Stepwise changes to an antibody Fv against a bacterial recombinase

Target, a bacterial recombinase or one domain of it: MKGKSPSAAQKRFHDALCQNVGCVACRNDWIGNFNVLIHHIDGRTKPEAHWLVLPLCAGHHQDGTGAPGLIAVHPYKARFEARYGKQRDLLVWAIEILQTQGQVVPDAALSAAGMLEAA

Starting Fv, with VH and VL each numbered sequentially: VH: QVQLQQSGPRLVRPSQTLSLTCAISGDSISDGYYSWSWIRQSPSRGLEWLGRTLVYRGGLNDYAVSVKSRITVNPDTSRNQFTLQLNSVTPEDTALYYCARFGTRKRPGSPPQDYWGQGTLVTVSS VL: QSALTQPASVSGSPGQSITISCTGTSSDLGFDEYLSWYQQHPDKAPKVLLYEVSKRASGVSSRFSGSKSGNTASLTISGLQAEDQADYHCSSLNSNFNLVFGGGTKLTVL

All structures and binding effects reported here were predicted, not measured.

Step 1. The change was VL Y34->F. This CDR-L1 tyrosine had rested against target W30 and hydrogen-bonded to the backbone of target R27. The predicted binding call was about even, and the starting design remained the incumbent. Phenylalanine kept the W30 contact without the hydrogen bond, while VH R105 reached target N28 and W93. The hydroxyl therefore appeared dispensable, or its loss was offset nearby.

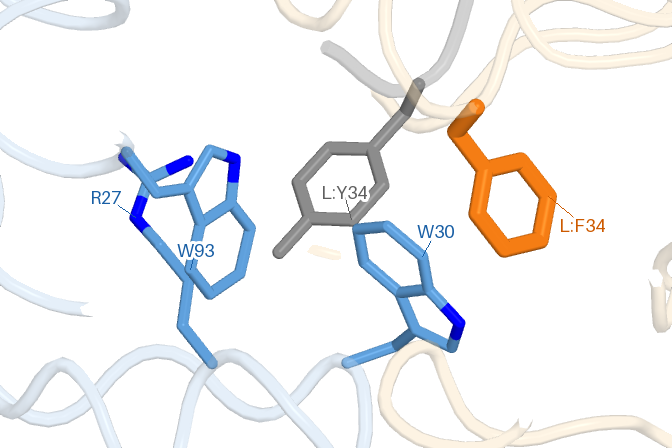
VL Y34->F with target R27, W30 and W93, showing the old side chain in gray, the new in orange and the target in blue. Dashes in these pictures mark polar contacts in a single prediction; the text counts only contacts that most of the models share.

Step 2. VH R57->Y and F102->Y were combined with VL F31->L and N98->G. VH R57 had formed a salt bridge with target D29 and touched I31 and L70. VH F102 had met target W30, VL F31 had met target R27, and VL N98 had no stable partner. The modelled effect on binding was detrimental, and the incumbent stayed. VH Y57 kept the old neighbors and added target H60 but lacked the salt bridge, while VH Y102 lost hold of W30 and VL L31 only grazed R27. Any of these losses may have contributed.

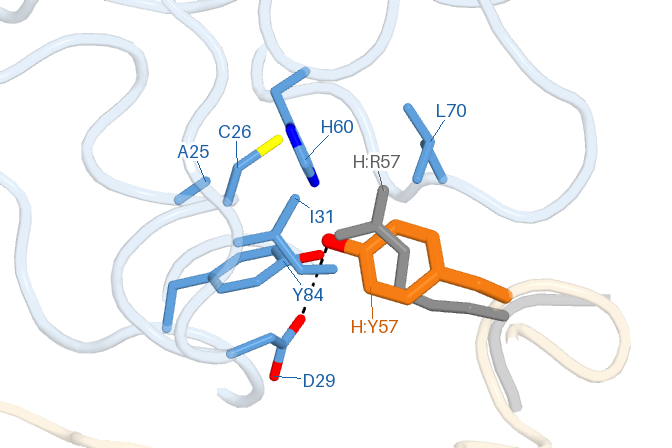
VH R57->Y among target residues including D29, I31, H60 and L70.

Step 3. VH Y33->N, Y56->I and F102->L accompanied VL F31->Y. VH Y33 had engaged target A82 and R83, and VH Y56 had hydrogen-bonded to target D29 and R83. VH F102 and VL F31 had touched target W30 and R27, respectively. Against the incumbent, the variant was predicted to bind far more weakly and was dropped. No reliable pose emerged, so the cost of removing several aromatic rings was only a possible explanation.

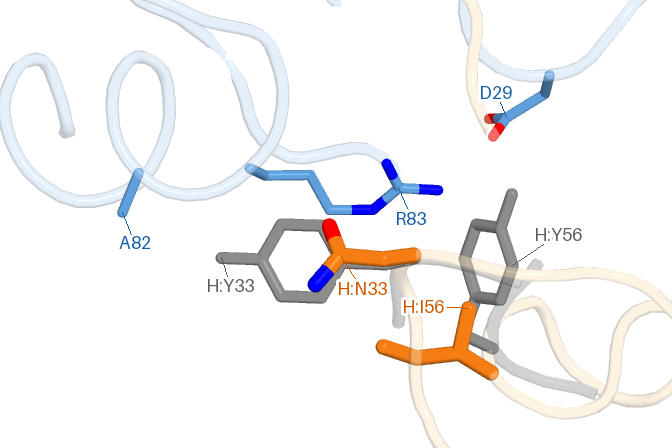
VH Y56->I and Y33->N with target D29, A82 and R83.

Step 4. VH G32->E and Y33->F were made with VL F31->L and Y34->F. The VH G32 backbone had hydrogen-bonded to target R83, and VH Y33 had touched R83 and bonded to the A82 backbone. VL F31 had met target R27, and VL Y34 both R27 and W30. As a result of these changes, predicted affinity was gained, and the variant became the incumbent. VH E32 kept the backbone bond and also lay against R83, as did VH F33. VL L31 scarcely reached R27, VL F34 stayed on W30, and VH R105 settled against target N28, W30 and W93. An acidic side chain beside R83 may have helped, but no single change could be credited.

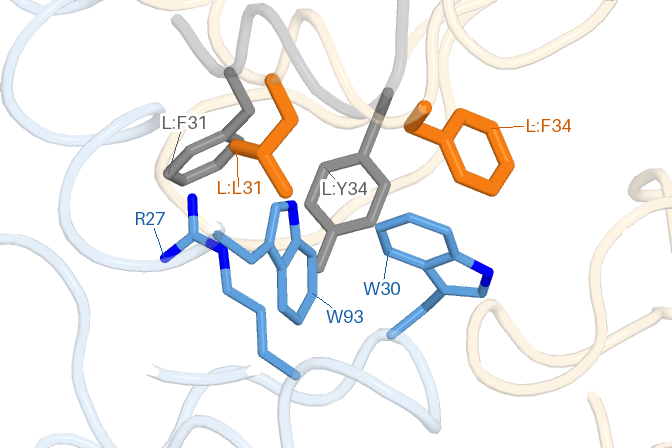
VL Y34->F and F31->L with target R27, W30 and W93.

Step 5. VH Y56->K came with VL D32->K, F34->T and F97->Y. VH Y56 had hydrogen-bonded to target D29, VL D32 had touched target T100, and VL F34 had met W30. VL F97 had spanned target R27, W30, I31, G32 and F34. The model suggested that affinity was far lower than before, and the incumbent was retained. Both lysines made only marginal contact, VL T34 still touched W30, and VL Y97 bonded to R27. Losing the D29 bond and shrinking a nonpolar neighbor of W30 were plausible causes.

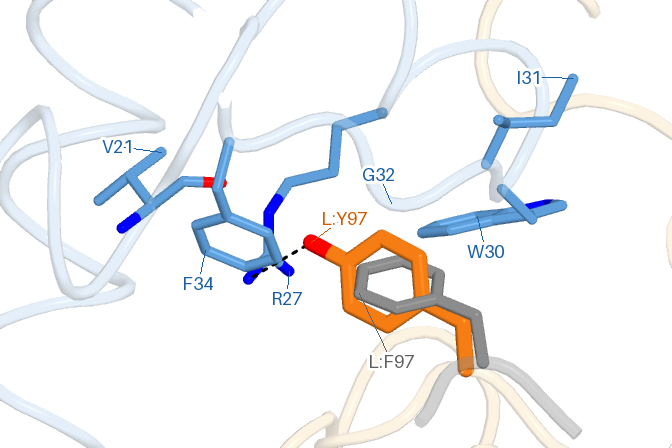
VL F97->Y with target R27, W30, I31, G32 and F34.

Step 6. VL F34->L replaced a ring that had lain against target W30. The predicted binding call was a gain, and this variant became the incumbent. Leucine maintained the W30 contact. VL E33 exchanged its salt bridge with target R27 for a hydrogen bond to target W93, and VL F97 left W30. A smaller but still nonpolar side chain may have fitted the tryptophan better, although the contacts did not establish this.

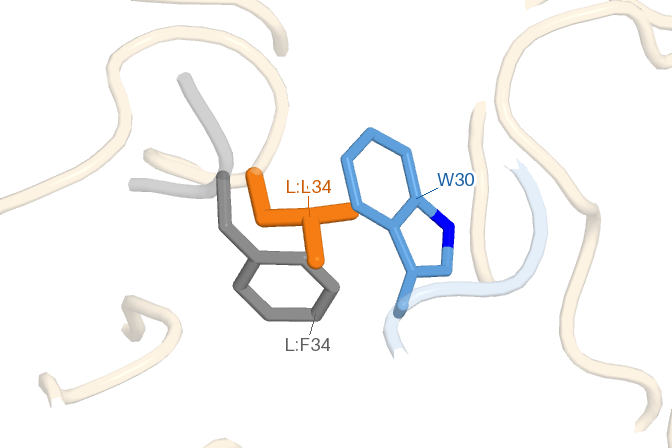
VL F34->L beside target W30.

Step 7. VH F33->R, R57->G and R105->Q were joined by VL L34->Q. VH F33 had touched target R83, and VH R57 had paired with target D29. VH R105 had contacted target N28, W30 and W93, and VL L34 had also met W30. The computed effect on binding was strongly detrimental, leaving the incumbent in place. The complex could not be modelled with confidence. Charge repulsion near R83, loss of the salt bridge and added polarity beside W30 were all candidate reasons.

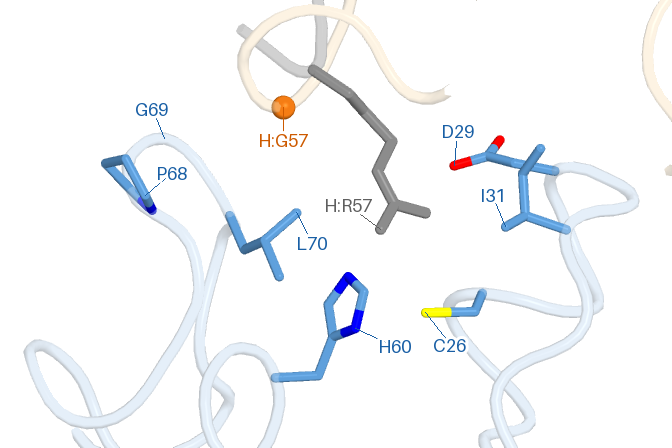
VH R57->G among target residues including D29, I31 and L70.

Step 8. The changes were VH R57->I, F102->Y and R105->N, with VL G30->N. VH R57 had engaged target D29, I31 and L70, and VH F102 had touched target W30. VH R105 had met target N28, W30 and W93, while VL G30 had grazed target T100. Relative to the incumbent, the variant was expected to bind far more weakly and was discarded. VH I57 retained only L70, and the other new residues made glancing contacts. Weakened interactions at both D29 and W30 probably contributed.

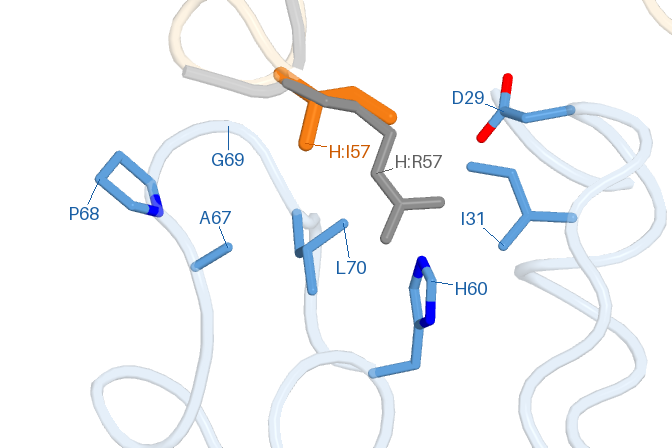
VH R57->I among target residues including D29, I31 and L70.

Step 9. VH G103->Y altered a CDR-H3 glycine whose backbone had hydrogen-bonded to target W30. Much predicted affinity was lost as a result, and the incumbent stood. Tyrosine hardly reached W30 and the bond disappeared, as did the backbone bond between VH R105 and target N28. The loop probably needed the small size or conformational freedom of glycine to sit against the target.

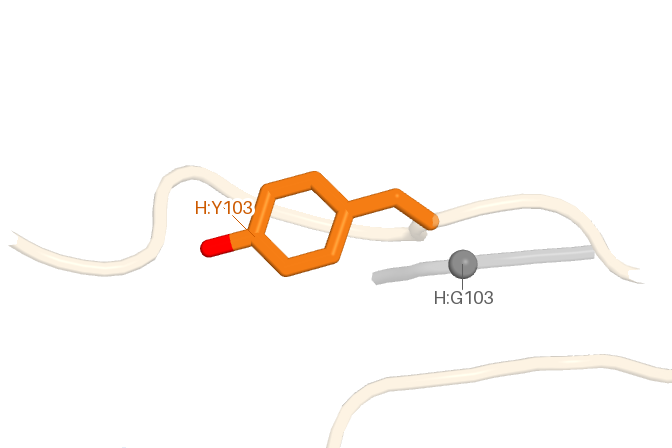
VH G103->Y, with no target residue near enough to be drawn.

Step 10. VL D32->T changed a CDR-L1 residue that had no persistent target contact in the incumbent. The model left affinity about where it was, and the change was not kept. Threonine likewise found no partner. VL E33 returned from target W93 to R27, and VH G103 lost its bond to target W30. These shifts suggested that individual hydrogen bonds here could be traded for other contacts at little cost.

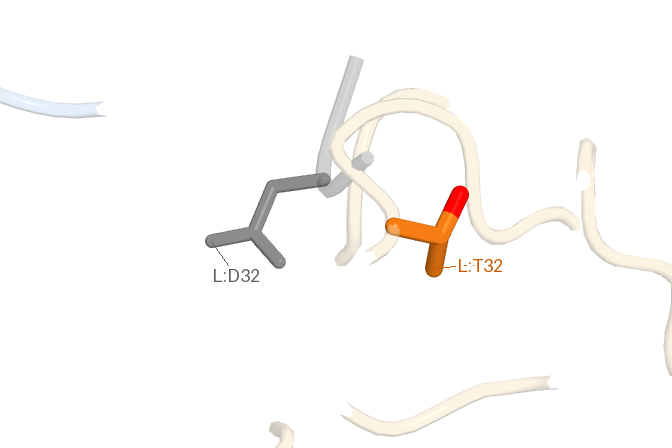
VL D32->T, with the old binder laid onto the new pose and no target residue within drawing range.

Step 11. VH T104->K replaced a CDR-H3 threonine that had rested on target D29. The predicted binding call was a large loss, so the incumbent remained. Despite its complementary charge, lysine made no lasting contact with D29 or any other target residue, and VH K106 lost target Y84. The site seemed to suit a short side chain better than a long, charged one.

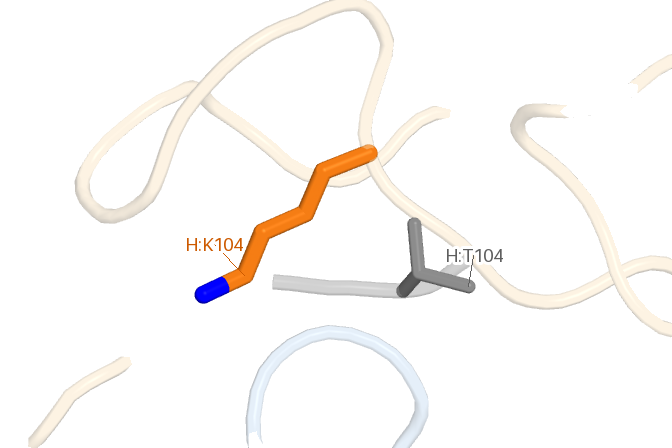
VH T104->K, with the old binder overlaid on the new pose and no target residue close enough to show.

Step 12. VH R57->D reversed the charge of the CDR-H2 residue that had paired with target D29 and touched I31 and L70. The modelled effect was severely detrimental, and the incumbent was kept. Aspartate hydrogen-bonded to target Y84 and the I71 backbone but sat near the similarly charged D29, from which VH Y56 also detached. Repulsion in place of a salt bridge likely outweighed the new bonds, consistent with the losses in every earlier variant lacking this arginine.

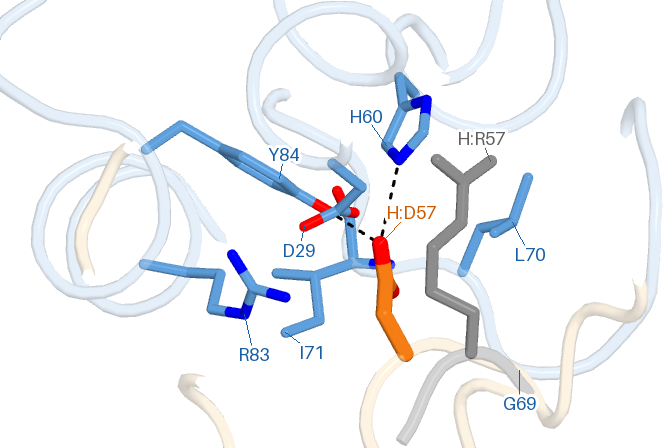
VH R57->D, with the old binder laid onto the new pose, near target D29, L70, I71 and Y84.

Step 13. VH Y56->G and F102->G were combined with VL G30->N and L31->I. VH Y56 had bonded to target D29, VH F102 and VL L31 had lain against target W30, and VL G30 had brushed target T100. The variant was predicted to bind far more weakly than the incumbent and was set aside. VH G56 only skimmed target G69, and the other new residues held no stable contact. Stripping side chains from around D29 and W30 was the likely cause, though no change was isolated.

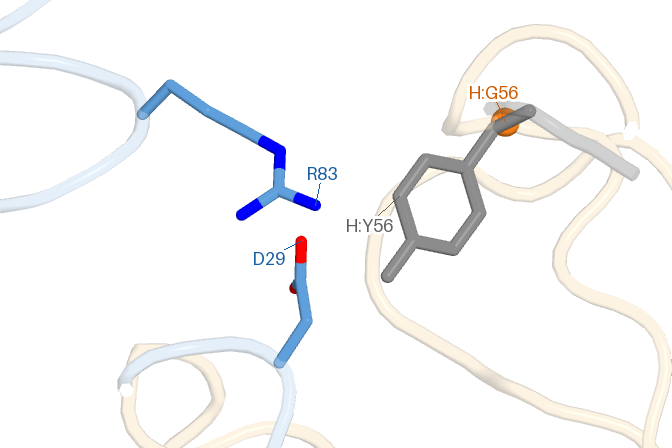
VH Y56->G with target D29 and R83.

Step 14. VH R105->W replaced an arginine that had touched target N28, W30 and W93 and shared a backbone hydrogen bond with N28. Predicted affinity fell sharply as a result, and the incumbent was unchanged. Tryptophan preserved all of those contacts, so they did not explain the loss. The charge or flexibility of arginine may have mattered.

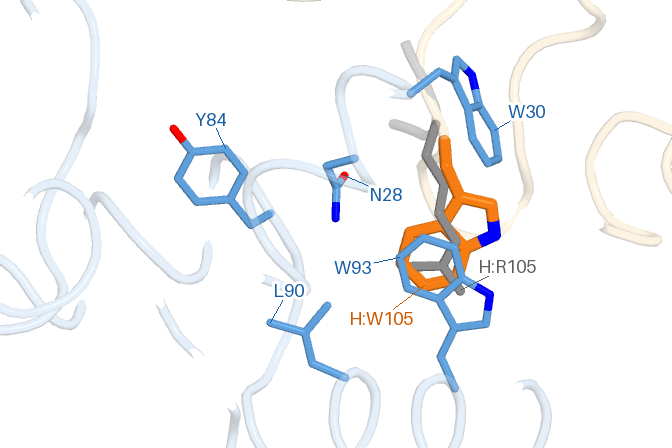
VH R105->W with target N28, W30, Y84, L90 and W93.

The best design came from step 6 and was predicted to bind far better than the start. It carried VH G32->E and Y33->F with VL F31->L and Y34->L.

Final Fv: VH: QVQLQQSGPRLVRPSQTLSLTCAISGDSISDEFYSWSWIRQSPSRGLEWLGRTLVYRGGLNDYAVSVKSRITVNPDTSRNQFTLQLNSVTPEDTALYYCARFGTRKRPGSPPQDYWGQGTLVTVSS VL: QSALTQPASVSGSPGQSITISCTGTSSDLGLDELLSWYQQHPDKAPKVLLYEVSKRASGVSSRFSGSKSGNTASLTISGLQAEDQADYHCSSLNSNFNLVFGGGTKLTVL

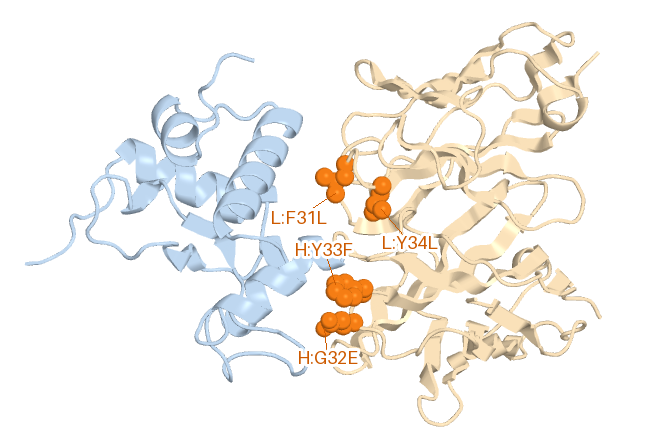
The final complex, with the target in pale blue, the binder in pale orange and side chains that differ from the start as orange spheres.

Overall, the predictions favored a binder centered on target D29 and W30. Around W30 they favored nonpolar side chains, supplied by VH F102 and VL L31, L34 and L93, with leucine preferred to phenylalanine at VL 34. Target D29 was best served by a salt bridge from VH R57, a hydrogen bond from VH Y56 and close contact with the short VH T104, while VH R52 bonded to the target backbone. CDR-H3 fared best with glycine at VH 103 and arginine at VH 105. Further contacts came from VH E32 and F33 at target R83, and from VL F97 at target R27, I31, G32 and F34.

Single changes argued against an acid at VH 57, a bulky ring at VH 103 or 105, and lysine at VH 104. Replacing VH Y56 or F102 was also disfavored, although that evidence came only from combined changes.